# Reshaping a minibinder against a DUF302 protein

The target was a DUF302 domain-containing protein from Bacillales.

Target sequence: MFDYTVQSDRTVDDVVVRLGEALKEESFGVLWDFDLSETLEKKGQGIDGKYRILEVCNPKAAKEVLSQQLEGGYFLPCKIAVFEKDDHTQIGMPRPTELIRLIDDESLQAVALDVESRLQRAIDQSK

Starting binder: SAYDEAYDLFEDLLKDAGASEEQLKEFRRLREKYRKYAEEMDDRGAFLLALVVFTHFFRQIKNQ

Folding the sequences together gives this model.
Amino acid sequence: MFDYTVQSDRTVDDVVVRLGEALKEESFGVLWDFDLSETLEKKGQGIDGKYRILEVCNPKAAKEVLSQQLEGGYFLPCKIAVFEKDDHTQIGMPRPTELIRLIDDESLQAVALDVESRLQRAIDQSK
Amino acid sequence: SAYDEAYDLFEDLLKDAGASEEQLKEFRRLREKYRKYAEEMDDRGAFLLALVVFTHFFRQIKNQ
């Protein structure tokens, strides 16, 4: 499975707050909170429901990725999507371990697995 | 395909944000590079792959 996605009965706004707290416990900061749905609405291409994209970073992990392979920068910072679907909130991410397969560089496997484990825990706590 | 639909949408967003011709050329190159992986994904995965690449360039433009 390329992604890790879970469902929540909480609102998008509530999940985003909880996710920020859970990420901090895993040593990740939220660098950017992009409102894709609002951006699309401004272009006249609005979608139903909220769609937020969080860019999240653990500086030590980011340094390790870039020191091993600069092409890893295409996938940094890590992305978590929080969006409405069928009257529920979805919390999902492309899995870091799947993203590094696109680079074909085994040196990134250990850091990708550690990052993925931390992000999965944060997502599970926010749902 | 969900991949192509997402990529078309994101390319339009990059153009509107002021992406250079070189940035758009690279965005399109990655579209083809990752196509074989996207074809093995469900719609949600394919959308997320396109999204990851989009945010890389979108952030790059916003930091200019």
């Amino acid at each position: 499975m390329f992604d890790y996605t879970v469902q929540s009965d909480r609102t998008v706004d509530d999940v985003v707050v909880r996710l920020g707290e859970a990420l901090k416990e895993e040593s990740f900061g939220v660098l950017w909170d992009f409102d894709l749905s609002e951006t699309l609405e401004k272009k006249g291409q609005g979608i139903d429901g909220k769609y937020r994209i969080l860019e999240v970073c653990n500086p030590k992990a980011a340094k390790e990725v870039l020191s091993q392979q600069l092409e890893g920068g295409y996938f940094l910072p890590c992305k978590i999507a929080v969006f409405e679907k069928d009257d529920h909130t979805q919390i999902g991410m492309p899995r870091p371990t799947e993203l590094i397969r696109l680079i074909d560089d085994e040196s990134l496997q250990a850091v990708a697995l550690d990052v993925e484990s931390r992000l999965q825990r944060a997502i599970d706590q926010s749902k | 395909s969900a991949y192509d639909e997402a990529y078309d949408l994101f390319e339009d967003l990059l153009k509107d944000a002021g992406a250079s011709e070189e940035q758009l050329k690279e965005f399109r190159r990655l579209r083809e590079k990752y196509r074989k992986y996207a074809e093995e994904m469900d719609d949600r995965g394919a959308f997320l792959l396109a999204l990851v690449v989009f945010t890389h360039f979108f952030r790059q433009i916003k930091n200019q």

All structures and changes in binding described here were computed predictions, and none was checked by experiment.

## Around the target's strands and Tyr74

The first step, L48Y, replaced a leucine in the binder's third helix that rested against target Asp3. Predicted binding was about the same, and the parent sequence was kept. The tyrosine reached target Phe2, Gly92 and Pro94 and hydrogen-bonded to Thr5, but these extra contacts brought no clear benefit.

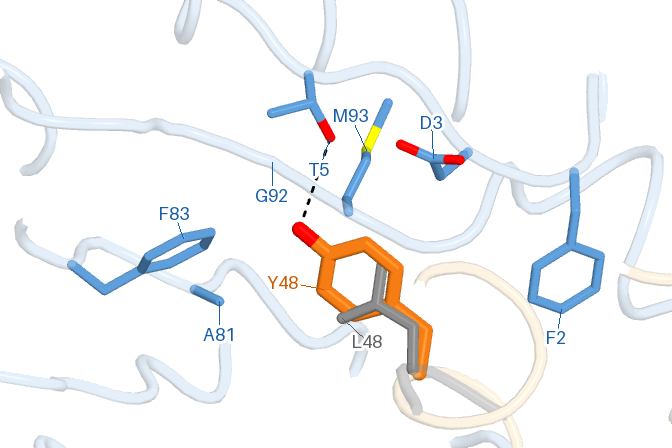
L48Y near target Phe2, Asp3 and Thr5, with the old side chain gray, the new one orange and target residues blue. Throughout, dashed lines are the polar contacts of just the one model drawn; the discussion ignores those that don't recur across predictions.

L9F/F47H/L49V/L51V changed binder residues that touched target Leu40, Tyr51, Phe2 and Ile53, respectively. The predicted loss was large, and the variant was dropped. It could not be placed reliably on the target. Reshaping so much hydrophobic surface may have spoiled the fit, though no single substitution could be blamed.

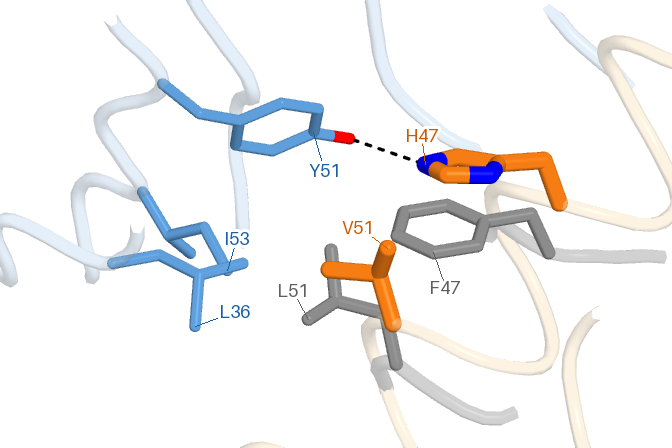
L51V and F47H beside target Leu36, Tyr51 and Ile53.

H56V removed a third-helix histidine that lay against target Tyr74 and hydrogen-bonded to the Gly73 backbone. A predicted loss left the parent sequence in place. Valine still touched Tyr74, but its side chain cannot form that hydrogen bond, a likely cost. Binder Leu30 also lost contact with Tyr74, and binder Arg59 approached the similarly charged target Lys79.

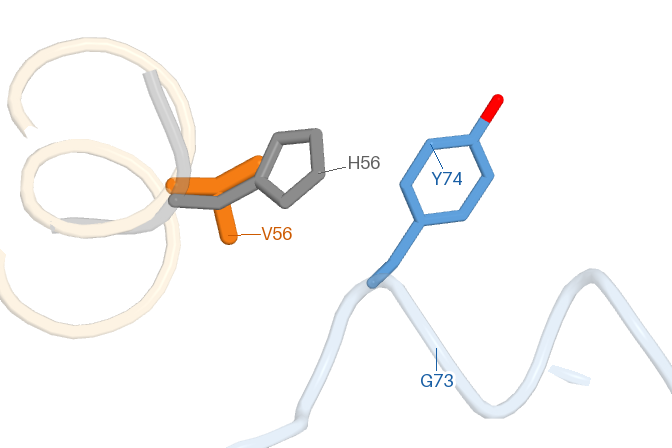
H56V beside target Gly73 and Tyr74.

R44K exchanged an arginine early in the third helix that touched target Thr5 and formed a salt bridge with Asp3. With little predicted change, it was not adopted. Lysine gave up Thr5 but preserved the salt bridge, suggesting that either positive side chain could serve.

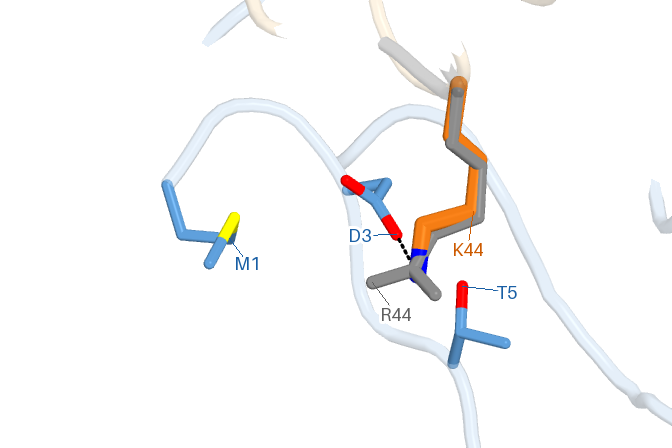
R44K with target Met1, Asp3 and Thr5.

In the second helix, L30F enlarged a residue lying against target Tyr74. The prediction was essentially level, so leucine stayed. Phenylalanine also met Tyr74, but binder Glu26 lost its hydrogen bond to that residue, and binder Lys33 lost its salt bridge to target Glu71. These losses may have offset any benefit from the ring.

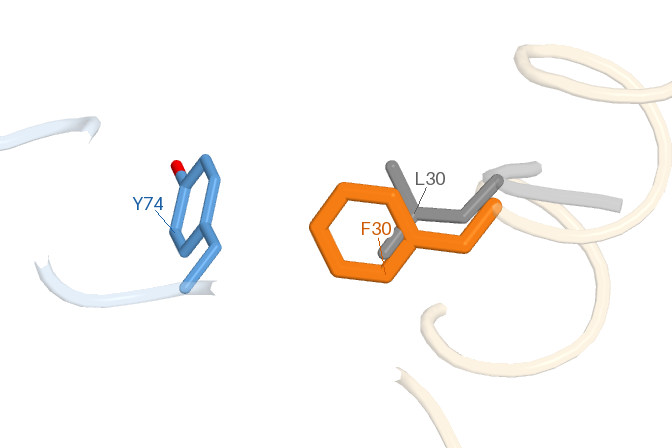
L30F against target Tyr74.

L9Q/F54Y altered a first-helix leucine touching target Leu40 and a third-helix phenylalanine touching target Phe34. The pair gave a predicted loss and was set aside. Binder Tyr54 retained the Phe34 contact, whereas Gln9 left Leu40 and only grazed target Gln45. Lost hydrophobic packing at position 9 was a plausible cause, although neither substitution was tried alone.

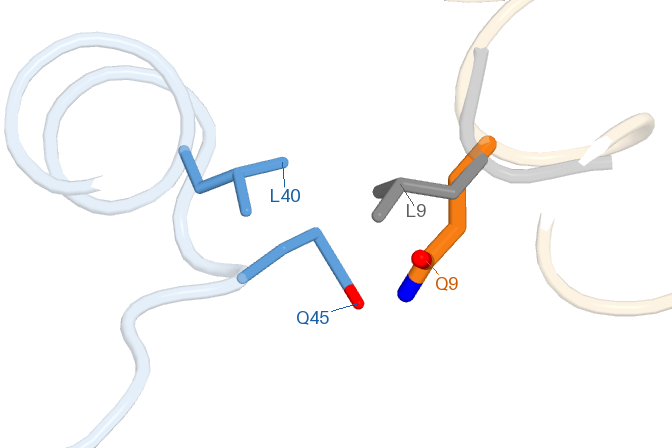
L9Q near target Leu40 and Gln45.

## The third helix and its flanking contacts

L48Y/L51I changed the leucines that contacted target Asp3 and Ile53. This step produced a predicted gain and became the parent sequence. Binder Tyr48 lay against target Asp3, Ala81, Phe83, Gly92, Met93 and Pro94 and hydrogen-bonded to Thr5, while Ile51 touched target Tyr51, Ile53 and Lys79. Nearby, binder Phe47 reached target Leu36, Val52 reached target Leu99, and Thr55 hydrogen-bonded to target Lys79.

Because L48Y alone had been neutral, L51I appeared to make the difference, either independently or with the tyrosine. Isoleucine branches closer to the backbone than leucine, which may have seated the helix more snugly on the target's strands.

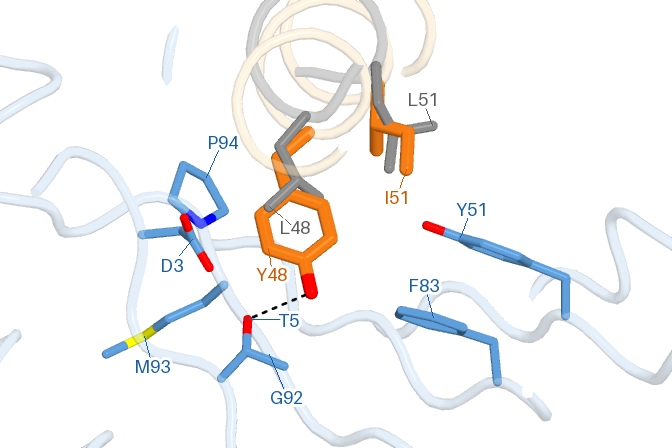
L48Y/L51I among target Thr5, Tyr51, Phe83 and Pro94.

Y34L/F47M replaced two aromatic residues, the first touching target Phe75 and Leu102, the second Leu36 and Tyr51. A predicted loss followed, so both rings stayed. Binder Leu34 found no lasting contact, Met47 only brushed the old partners, and the polar links from binder Glu26 and Lys33 disappeared. Hydrophobicity was apparently insufficient without the reach of one or both rings.

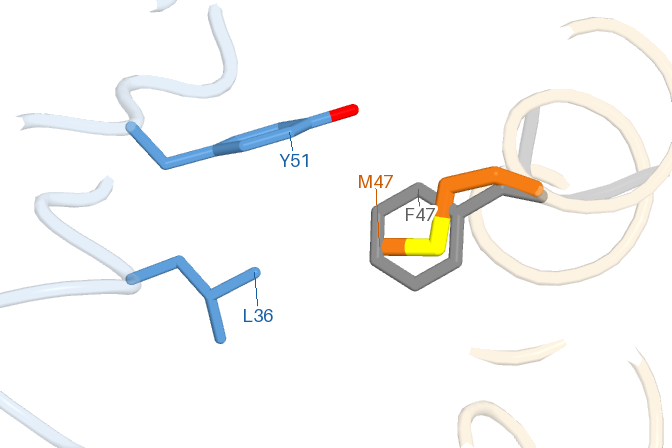
F47M beside target Leu36 and Tyr51.

Near the binder's C-terminus, K62L replaced a lysine with no consistent target partner. Predicted binding hardly moved, and the parent sequence stood. Leucine did meet target Trp32, but this peripheral contact seemed to add little by itself.

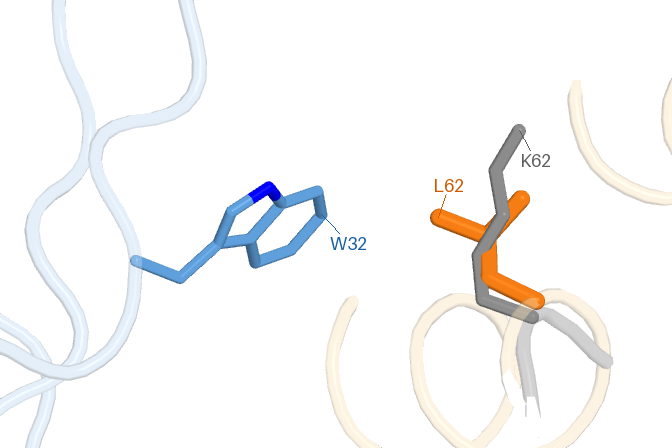
K62L next to target Trp32.

T55E changed a threonine that hydrogen-bonded to target Glu55 and Lys79. It was discarded after a large predicted loss. The new glutamate still touched Lys79 but placed its negative charge close to the target's Glu55, and binder Val52 lost target Leu99. Repulsion probably outweighed any attraction to the lysine, whereas threonine's small, neutral hydroxyl could accommodate both charges.

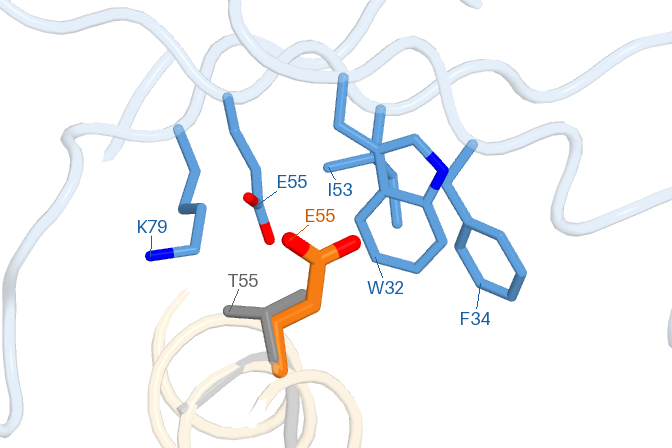
T55E among target Trp32, Ile53, Glu55 and Lys79.

F58Y added a hydroxyl to a binder ring resting on target Trp32 and Phe34. The predicted effect was neutral, leaving the parent sequence unchanged. Tyrosine kept both partners, suggesting that the ring supplied the useful contact.

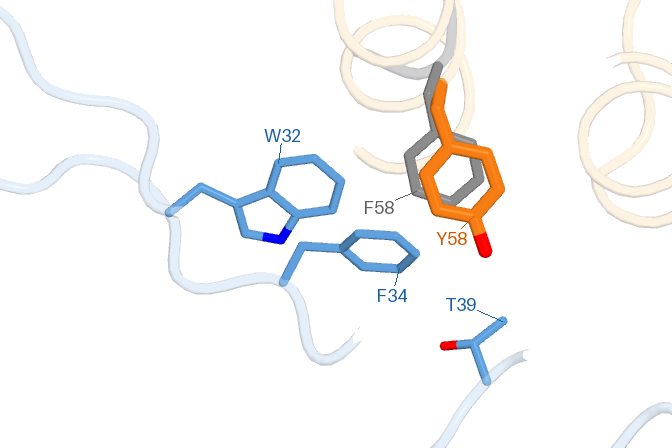
F58Y with target Trp32, Phe34 and Thr39.

L9M/E26D/Y34I/Y48Q spanned all three binder helices. Leu9 had touched target Leu40 and Gln45, Glu26 had hydrogen-bonded to target Tyr74, Tyr34 had met target Phe75 and Leu102, and Tyr48 had covered the patch around target Gly92. The result was a large predicted loss, and nothing was carried forward.

Binder Met9 retained Leu40, but Asp26 and Ile34 had no stable partners. Binder Gln48 kept only target Met93 and Pro94, without the Thr5 hydrogen bond. Shorter side chains probably left several parts of the interface out of reach, though their individual costs could not be separated.

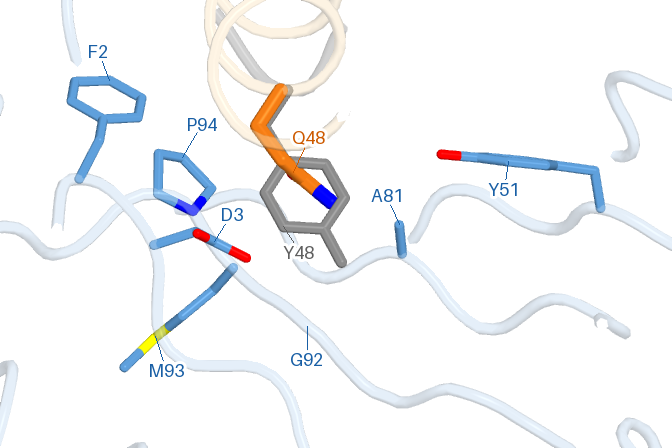
Y48Q near target Asp3, Gly92, Met93 and Pro94.

## From target Trp32 to Phe2

Y37A/M41L/F58Y/K62L changed both ends of the interface. Binder Tyr37 had touched target Leu102, loop residue Met41 had touched target Phe2, and Phe58 had met target Trp32 and Phe34, while Lys62 had lacked a regular partner. A predicted gain made this the new parent sequence.

Binder Leu41 and Tyr58 kept the earlier partners, Leu62 added Trp32, and Thr55 picked up target Ile53. However, Ala37 only skimmed Leu102, and binder Leu49 and Val52 lost target Phe2 and Leu99, respectively. F58Y and K62L had each been neutral alone, so the gain could have come from their combination, the other substitutions, or both. The contacts did not settle this.

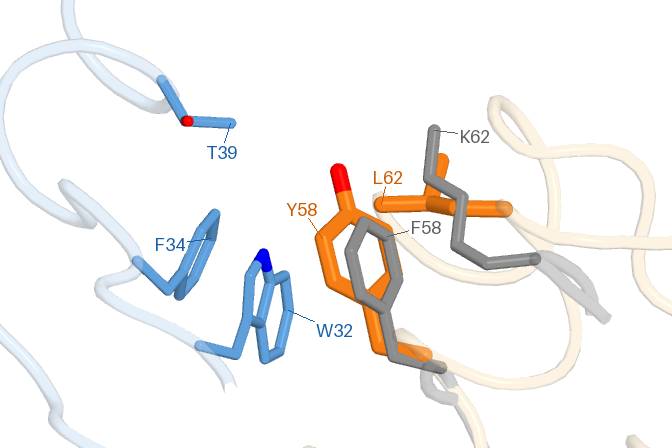
F58Y and K62L beside target Trp32, Phe34 and Thr39.

V52F/T55Y put rings in the middle of the third helix. Val52 had touched target Phe75, while Thr55 had contacted target Trp32 and Ile53 and hydrogen-bonded to Lys79. The predicted loss was large, and the parent sequence was retained.

Both rings touched more of the target: Phe52 added Cys78, Lys79, Pro94 and Leu99, while Tyr55 added Phe34 and Glu55 and hydrogen-bonded to the Ile53 backbone instead of Lys79. Their bulk may have kept the helix from seating well, since more contacts need not mean a better fit.

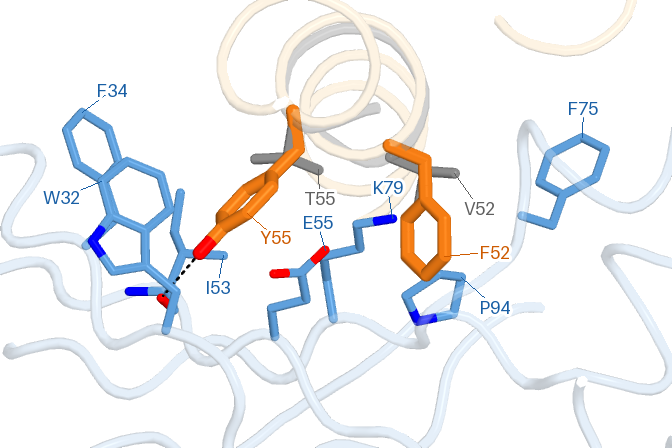
V52F/T55Y among target Trp32, Ile53, Phe75, Lys79 and Pro94.

G45S added a side chain early in the third helix, where glycine had made only glancing contact with target Phe2. It yielded a predicted gain and joined the parent sequence. Serine rested against Phe2 and hydrogen-bonded to target Asp3, while binder Leu49 regained Phe2 and Val52 regained target Pro94. The new bond likely helped, and replacing flexible glycine may also have steadied the helix.

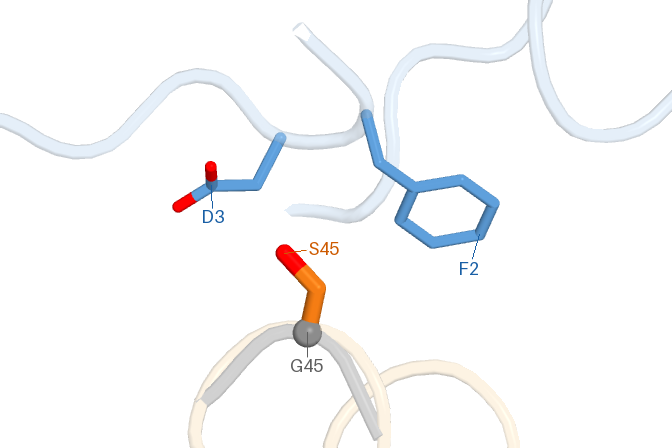
G45S beside target Phe2 and Asp3.

L41A/S45G trimmed two residues touching target Phe2, including the serine bonded to Asp3. The pair brought a predicted loss and was not kept. Binder Ala41 still reached Phe2, but Gly45 scarcely met Phe2 or Asp3. Further along, binder Val52, His56 and Phe57 lost links to target Pro94, Leu76 and Tyr74, respectively. The preceding step pointed to removal of the serine as a cause, although L41A may have contributed.

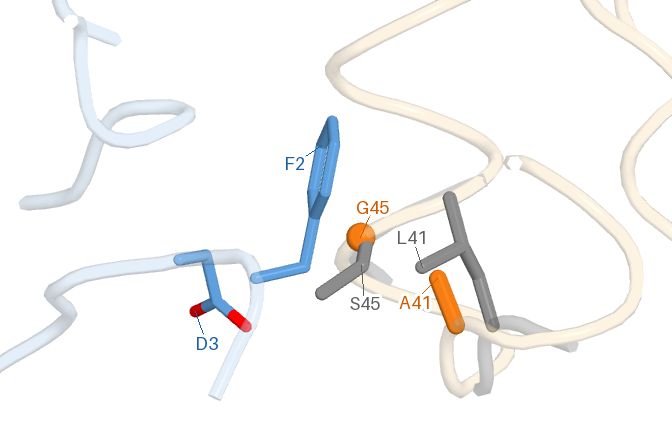
L41A/S45G with target Phe2 and Asp3.

L13G/E26D/F57M/Y58E replaced a leucine touching target Leu40 and Lys43, two residues contacting target Tyr74, and the ring on target Trp32 and Phe34. A large predicted loss ruled the variant out. No dependable bound arrangement emerged, so its contacts were unknown. Plausible causes included a helix-loosening glycine and a charge facing the target's aromatic patch.

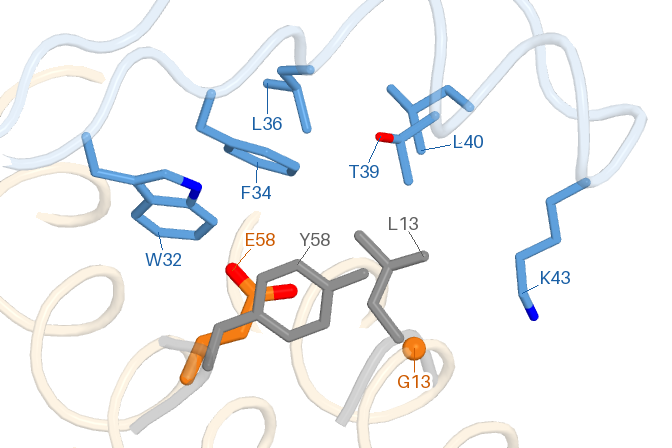
L13G and Y58E, with the variant laid onto the parent's pose, near target Trp32, Phe34, Leu40 and Lys43.

## The whole interface

The best design carried Y37A/M41L/G45S/L48Y/L51I/F58Y/K62L. It showed a large predicted gain over the start and had a confidently modelled interface.

Final binder: SAYDEAYDLFEDLLKDAGASEEQLKEFRRLREKYRKAAEELDDRSAFYLAIVVFTHFYRQILNQ

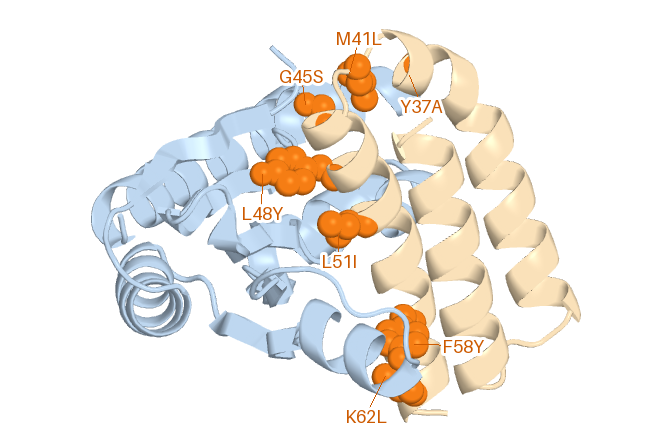
The final complex, with the target pale blue, the binder pale orange and side chains differing from the start as orange spheres.

The predictions favored a closely fitted third helix on the binder. That meant Tyr48 paired with branched Ile51 over the target's strands, Ser45 bonding to target Asp3, compact Val52 and neutral Thr55 near target Lys79, and His56 bonding to the target backbone. Position 44 accepted arginine or lysine opposite Asp3, and position 58 accepted phenylalanine or tyrosine against target Trp32 and Phe34.

Evidence from combined substitutions also favored keeping the binder's leucines at 9 and 13 against target Leu40, and its aromatic rings at 34 and 47. The predictions argued against a negative charge at 55, bulky rings at 52 and 55 together, removal of the hydrogen-bonding groups at 45 or 56, and making several hydrophobic contact residues smaller or more polar at once.